Side-chain preferences of a minibinder against an SP15-like salivary protein

Met110 of the target, an SP15-like salivary protein from the sand fly Phlebotomus, lies on a helix between two acidic residues, Asp103 and Asp114. Here a minibinder of 66 residues is mutated stepwise against this site. All structures are modelled, so every effect on binding is a prediction rather than a measurement.

Target sequence: MNYFIAILISAVFLARSCQGDHPESKCIRKLKNKEPECIVHCKYNLYKFTDDRFNINDEHMRKLSDILIKYRAVDAGKKTQVDEHLRKCKDKVMKKSKIPDCDRIMSYYMCVIDHKLIDFDKYDKAMKAYDYSIYVSPI

Starting binder sequence: MKAIRELLRFLRKMAEDDQEAAVRFFFKHNPELRRELSPLVSDIDFDNITDADIKRIIRFLKKLAK

In silico complex, binder last:
């Protein structure tokens, strides 16, 4: 009877030792030793806050705003103000960045977290909770 | 010290996993950061900044903020 439990436990440990199943761990594994400046974009792309061409469109901004509210980084009564902040960050970054690259997305991230509406401890907890809710292929 | 203060502002807000990337980003986009740090943190080759150098810079800057 306990053979099945032991087999299941062993399989879980083996699978966990060979995989990074969430966006953050996958992005760090792929990029830390090659292009660490691209880790933020890698995560943001998998979260649907940006796309693989380094664009930040209306759906991307709405997704980030929705996640910040869902995981309580920002109060729901502040949604309009958060949406305006994200749009200002997108406009600023697109004006300054002529090259669609990872630095553009790093600039966007830095702009997003640099506002009184965003308590970074709550932002970080929200991003970690959202990250954990997403399963991605290890490869 | 303007570049250092700006970097410190983000380092205090930012997750530890992001701090090393932020420092490299600041060096790339803020050439004055090298000029401001050079007299304060010795033995760094700013043309070939290593991961160990970045960690040393972060530790130094966090001590300044205290």

In the starting design, binder Phe10 on the first helix, Met14 in the following loop, and Phe25 and Phe26 on the second helix surround target Met110. Binder Arg9 and Lys13 form salt bridges with target Asp114, while binder Lys28 and His29 meet target Asp103. Each step is made from, and compared with, the best design so far, called the working design.

The first step, F10Q/K28Y, ranks far lower. Binder Phe10 had rested against target Met110, Ile113 and Asp114, and Lys28 had paired with target Asp103. The variant cannot be placed reliably on the target. Giving up a hydrophobic ring and a positive charge together is a plausible cause, though their shares cannot be separated.

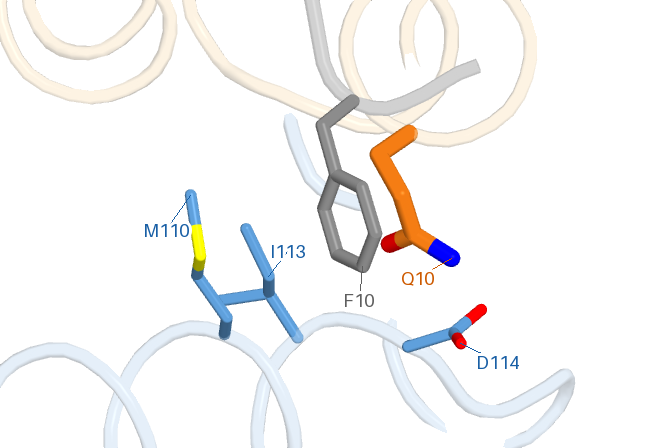
F10Q is overlaid on the earlier pose beside target Met110, Ile113 and Asp114, with the old side chain gray, the new one orange and target residues blue. The close-ups each come from a single predicted structure, whose polar contacts are dashed; a bond that most other predictions lack is treated as absent in the text.

R5K/D18L is predicted to bind better and becomes the working design. Position 5, on the first helix, makes no lasting target contact with either residue. On the second helix, Asp18 had formed a salt bridge with target Lys43 and a hydrogen bond to Tyr109; Leu18 instead nestles against target Ile39, Val40 and Tyr109, and binder Ala21 gains contact with target Pro36. This largely nonpolar patch probably suits leucine better than a carboxylate, although D18L is not tested alone.

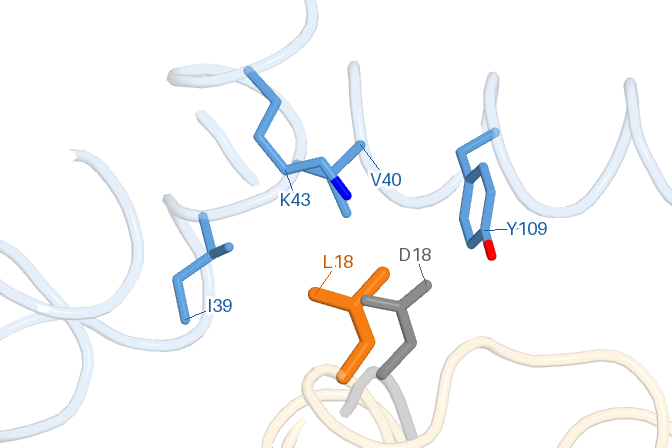
D18L is shown with target Ile39, Val40, Lys43 and Tyr109.

I4V/D17Y ranks higher, and both mutations are carried forward. Neither residue at binder position 4 engages the target steadily. Asp17, on the second helix, had touched only target Ile28, whereas Tyr17 lies against Glu24, Ile28 and Ile39 and hydrogen bonds to Glu24 and Lys43. Tyrosine seems suited to this mixed surface, offering a ring to the isoleucines and a hydroxyl that can both donate and accept hydrogen bonds.

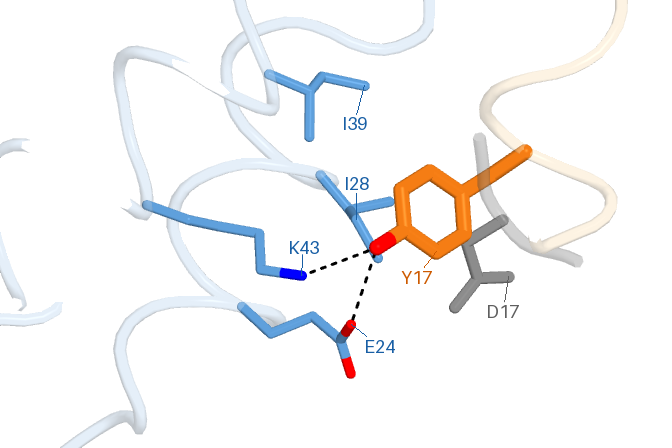
D17Y is shown with target Glu24, Ile28, Ile39 and Lys43.

A15P is predicted to stabilize the complex and is kept. Ala15, in the binder's loop, had no consistent target contact, and proline only grazes target Tyr109 and Phe120. The contacts explain little; proline may help by restricting the backbone between the two helices.

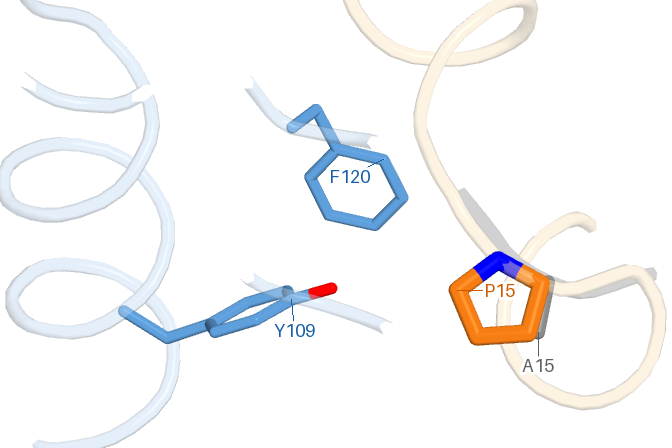
A15P is shown near target Tyr109 and Phe120.

With Y17K/K28N, the design ranks far worse. The mutations remove the tyrosine that linked target Glu24 and Lys43 and the charge that paired with target Asp103. No dependable binding arrangement emerges, so the new contacts are unknown and either loss could be responsible.

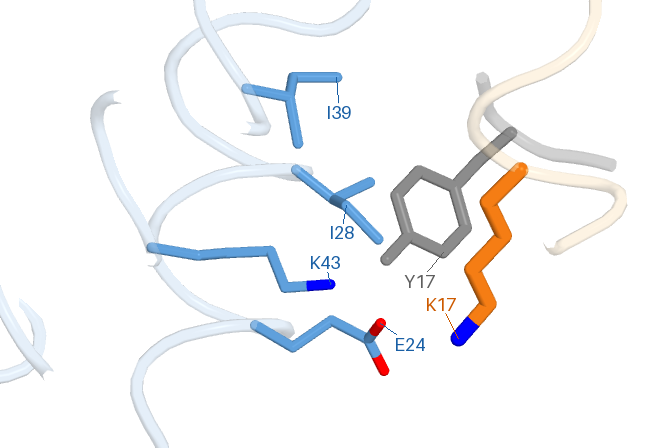
Y17K is shown with target Glu24, Ile28, Ile39 and Lys43.

K28Q/H29I is predicted to bind far worse. Both original residues on the second helix had contacted target Asp103. Neutral Gln28 now only brushes it, without a salt bridge, and Ile29 finds no steady partner. The pair suggests that engaging this aspartate matters, even with the hydrophobic residues around target Met110 unchanged.

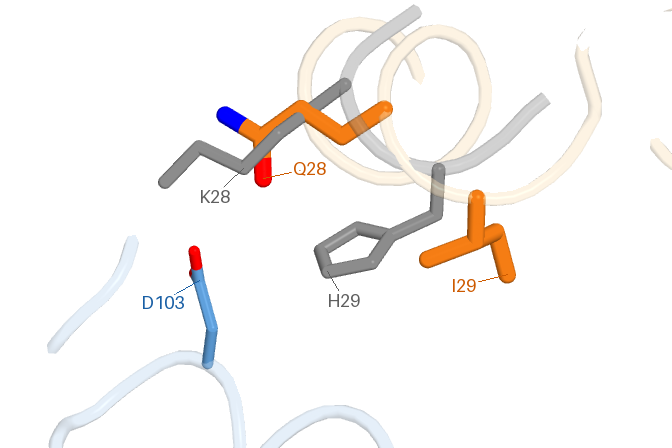
K28Q/H29I is shown beside target Asp103.

L18A/F26Y ranks far lower. Binder Ala18 loses leucine's packing against target Ile39 and Val40 and scarcely reaches Met106 and Tyr109, while Tyr26 still meets target Met110 as phenylalanine did. Binder Ala21 shifts from target Pro36 to Glu37, and His29 loses its packing against target Asp103. The vacated hydrophobic patch is the likelier cause, but a cost from the added hydroxyl cannot be excluded.

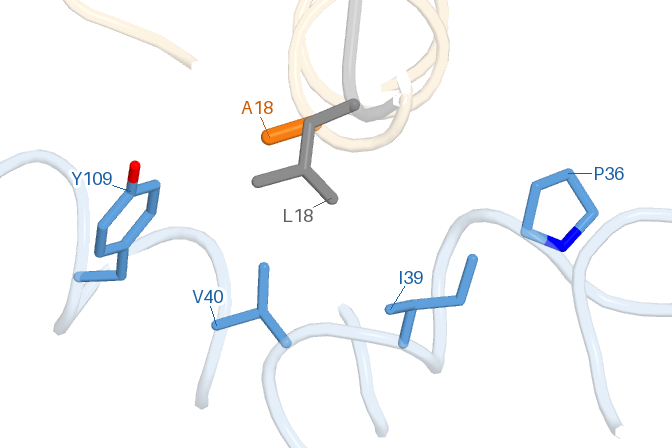
L18A is shown with target Pro36, Ile39, Val40 and Tyr109.

K13N/P15A is predicted to destabilize the complex. Binder Lys13 had hydrogen bonded to the backbone of target Ile113, paired with Asp114 and leaned on Phe120; the shorter, neutral asparagine retains only the Phe120 contact. Ala15 just skims that same ring. Since P15A reverses an earlier gain, both mutations may contribute.

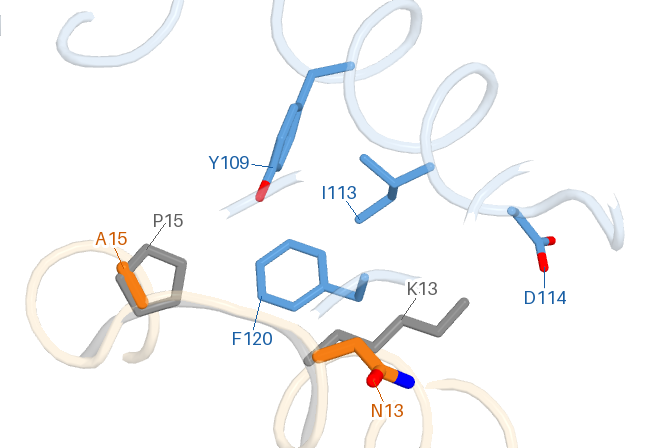
K13N/P15A is shown with target Tyr109, Ile113, Asp114 and Phe120.

On its own, the reversion Y17D ranks far worse. Aspartate keeps contact with target Ile28 and finds a salt bridge to Lys32, but gives up Ile39 and the hydrogen bonds to Glu24 and Lys43. Binder Lys13 also loses its bond to the target backbone. This step isolates the value of Tyr17, for which a new ion pair evidently does not compensate.

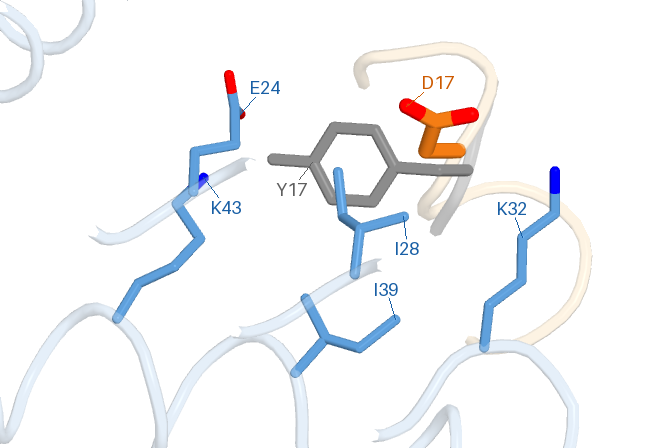
Y17D is shown with target Glu24, Ile28, Lys32, Ile39 and Lys43.

A22Y ranks lower. Ala22, on the binder's second helix, had lightly touched target Met106 and Met110. Tyrosine packs against Met110, but binder Lys13 loses its polar contacts with target Ile113 and Asp114, and binder Leu18 parts from target Tyr109. The larger ring probably displaces neighbouring parts of the interface to make room for itself.

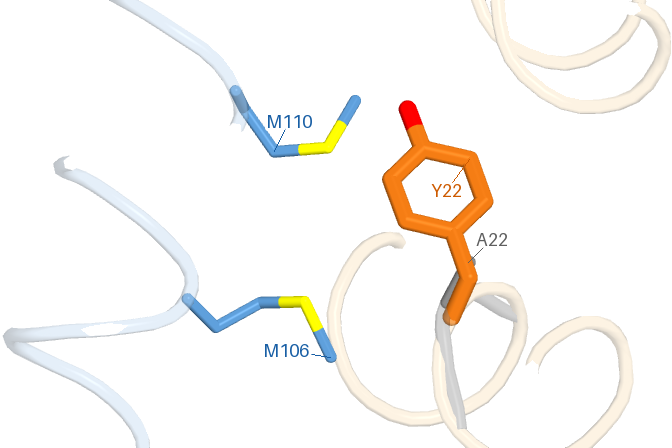
A22Y is shown beside target Met106 and Met110.

F25S/K28P is predicted to destabilize the complex greatly. Binder Phe25 had spanned target Asp103, Met106, Ser107 and Met110, next to the Lys28 salt bridge, and the variant has no trustworthy placement. Serine cannot cover the same surface, while proline removes the charge and may distort the second helix; any of these effects could contribute.

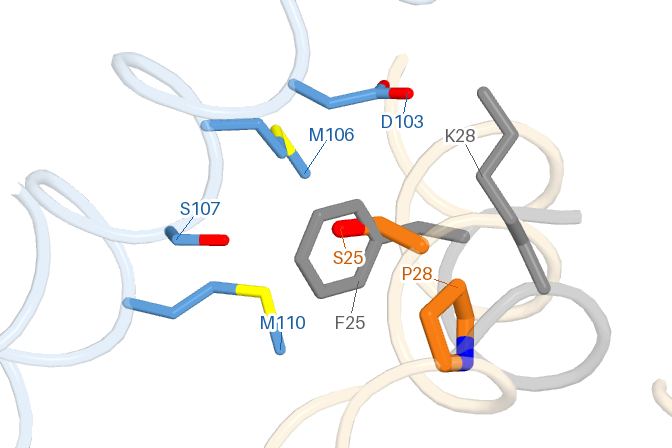
F25S/K28P is shown with target Asp103, Met106, Ser107 and Met110.

The double truncation K13A/L18A ranks far lower. Binder Ala13 retains target Phe120 but no polar bonds, and Ala18 again falls short of target Ile39 and Val40. Binder Tyr17, Ala21 and His29 also lose packing against target Glu24, Pro36 and Asp103, respectively, which suggests that the interface loosens well beyond the mutated sites.

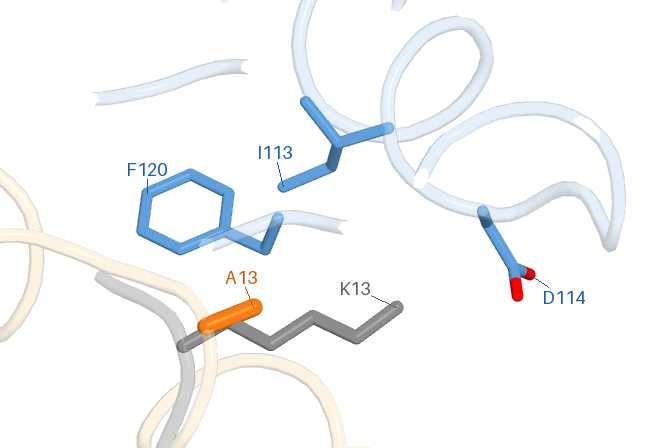
K13A is shown with target Ile113, Asp114 and Phe120.

K13F is predicted to bind worse. The new ring rests on target Phe120 but cannot reproduce lysine's bonds to Ile113 and Asp114, and binder His29 loses packing against target Asp103. Asparagine, alanine and phenylalanine all preserve the Phe120 contact, so the advantage of lysine probably lies in its charged tip.

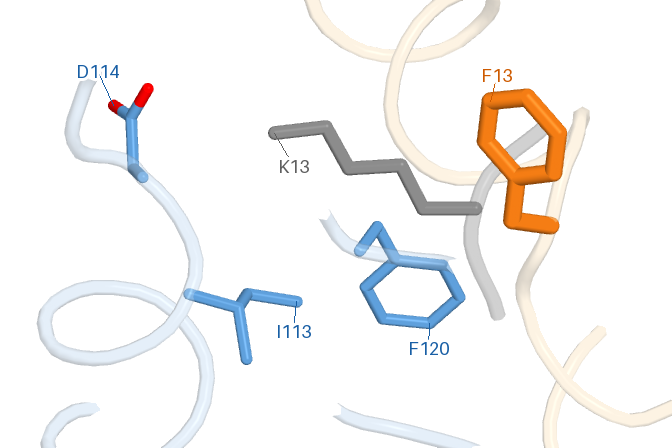
K13F is shown with target Ile113, Asp114 and Phe120.

Y17R ranks far worse. Arginine lies against target Glu24 and Ile28 and forms salt bridges with Glu24 and Asp124, but leaves Ile39 and approaches the like charges of Lys43 and Lys128. Binder Pro15 gains packing against target Phe120, while Lys13 loses its backbone hydrogen bond and Leu18 loses target Val40. With both signs of charge nearby, this site appears to prefer a neutral aromatic residue to a charged one.

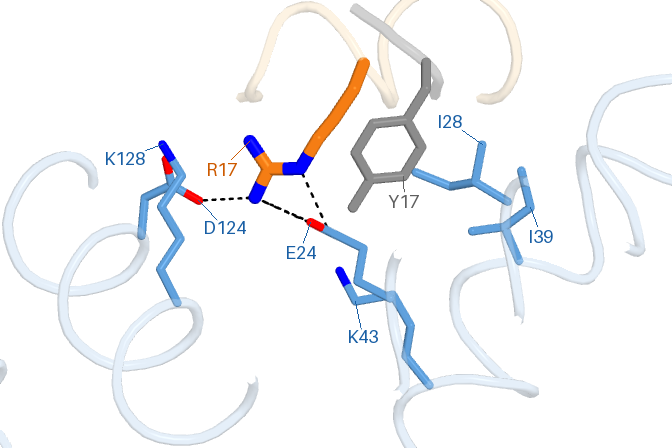
Y17R is shown with target Glu24, Ile28, Ile39, Lys43, Asp124 and Lys128.

K28R ranks higher and joins the working design. Arginine maintains the salt bridge to target Asp103, although lysine's packing against that residue is gone. Its guanidinium group may meet the carboxylate with better geometry, but the contacts alone do not account for the gain.

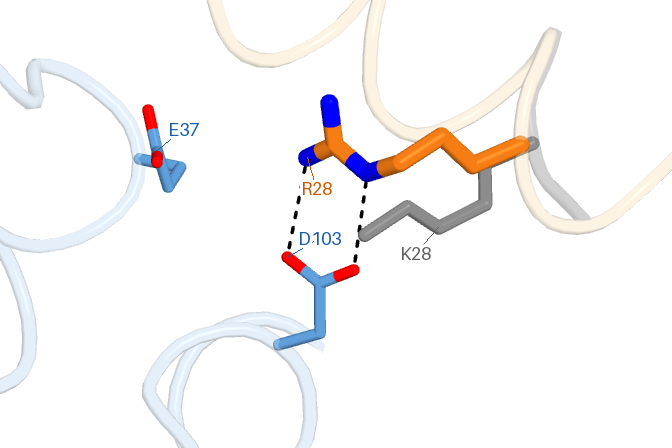
K28R is shown with target Glu37 and Asp103.

F25V/R28K is predicted to bind far worse. Binder Val25 still touches target Asp103, Met106 and Ser107 but no longer reaches Met110, while Lys28 keeps the salt bridge. Binder Met14 loses target Tyr109 and Met110, Tyr17 loses packing against target Glu24, and binder Glu6 nears the like charge of target Asp114; new contacts by binder Ala21 and Ala22 do not offset this. Loss of the ring probably adds to the cost of undoing K28R.

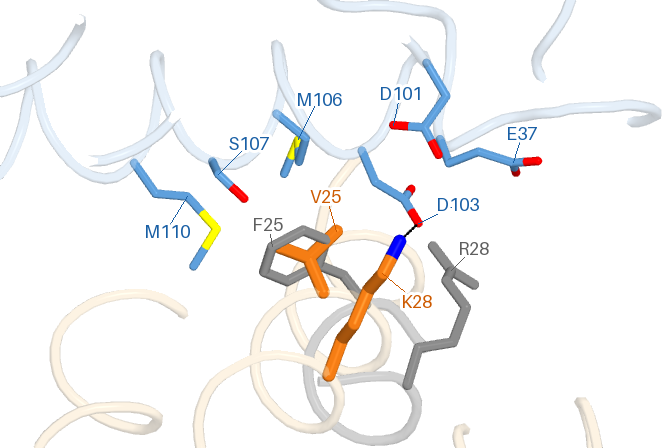
F25V/R28K is shown with target Glu37, Asp101, Asp103, Met106, Ser107 and Met110.

The best design overall carries I4V/R5K/A15P/D17Y/D18L/K28R. It ranks far higher than the starting design, and its interface is modelled with confidence.

Final binder sequence: MKAVKELLRFLRKMPEYLQEAAVRFFFRHNPELRRELSPLVSDIDFDNITDADIKRIIRFLKKLAK

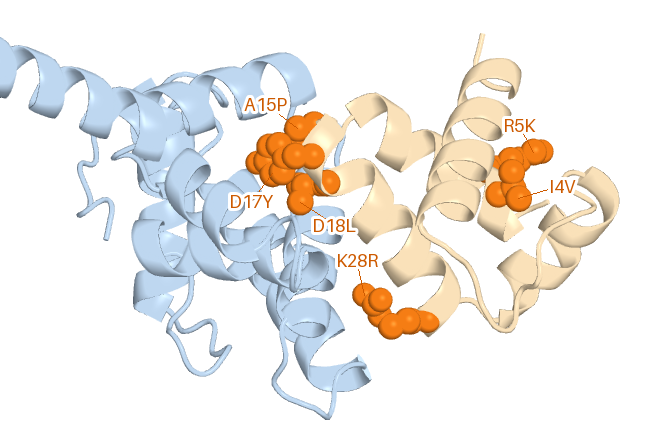
The final complex is shown with the target pale blue, the binder pale orange and the side chains that differ from the start as orange spheres.

Against this target, the predictions favor a hydrophobic centre with positive charges on either side. Binder Phe10, Met14, Phe25 and Phe26 cover target Met110, though none is mutated in isolation. Beside them, the preferred residues are leucine at position 18, for target Ile39, Val40 and Tyr109, and tyrosine at position 17, which combines packing with hydrogen bonds to target Glu24 and Lys43. At the edges, binder Arg9 and Lys13 pair with target Asp114, and Arg28, accompanied by His29, engages target Asp103. Proline is favored at loop position 15. The predictions argue against a charge at position 17, small side chains at 18 or 25, a bulky ring at 22, and loss of the positive charge at 13 or 28.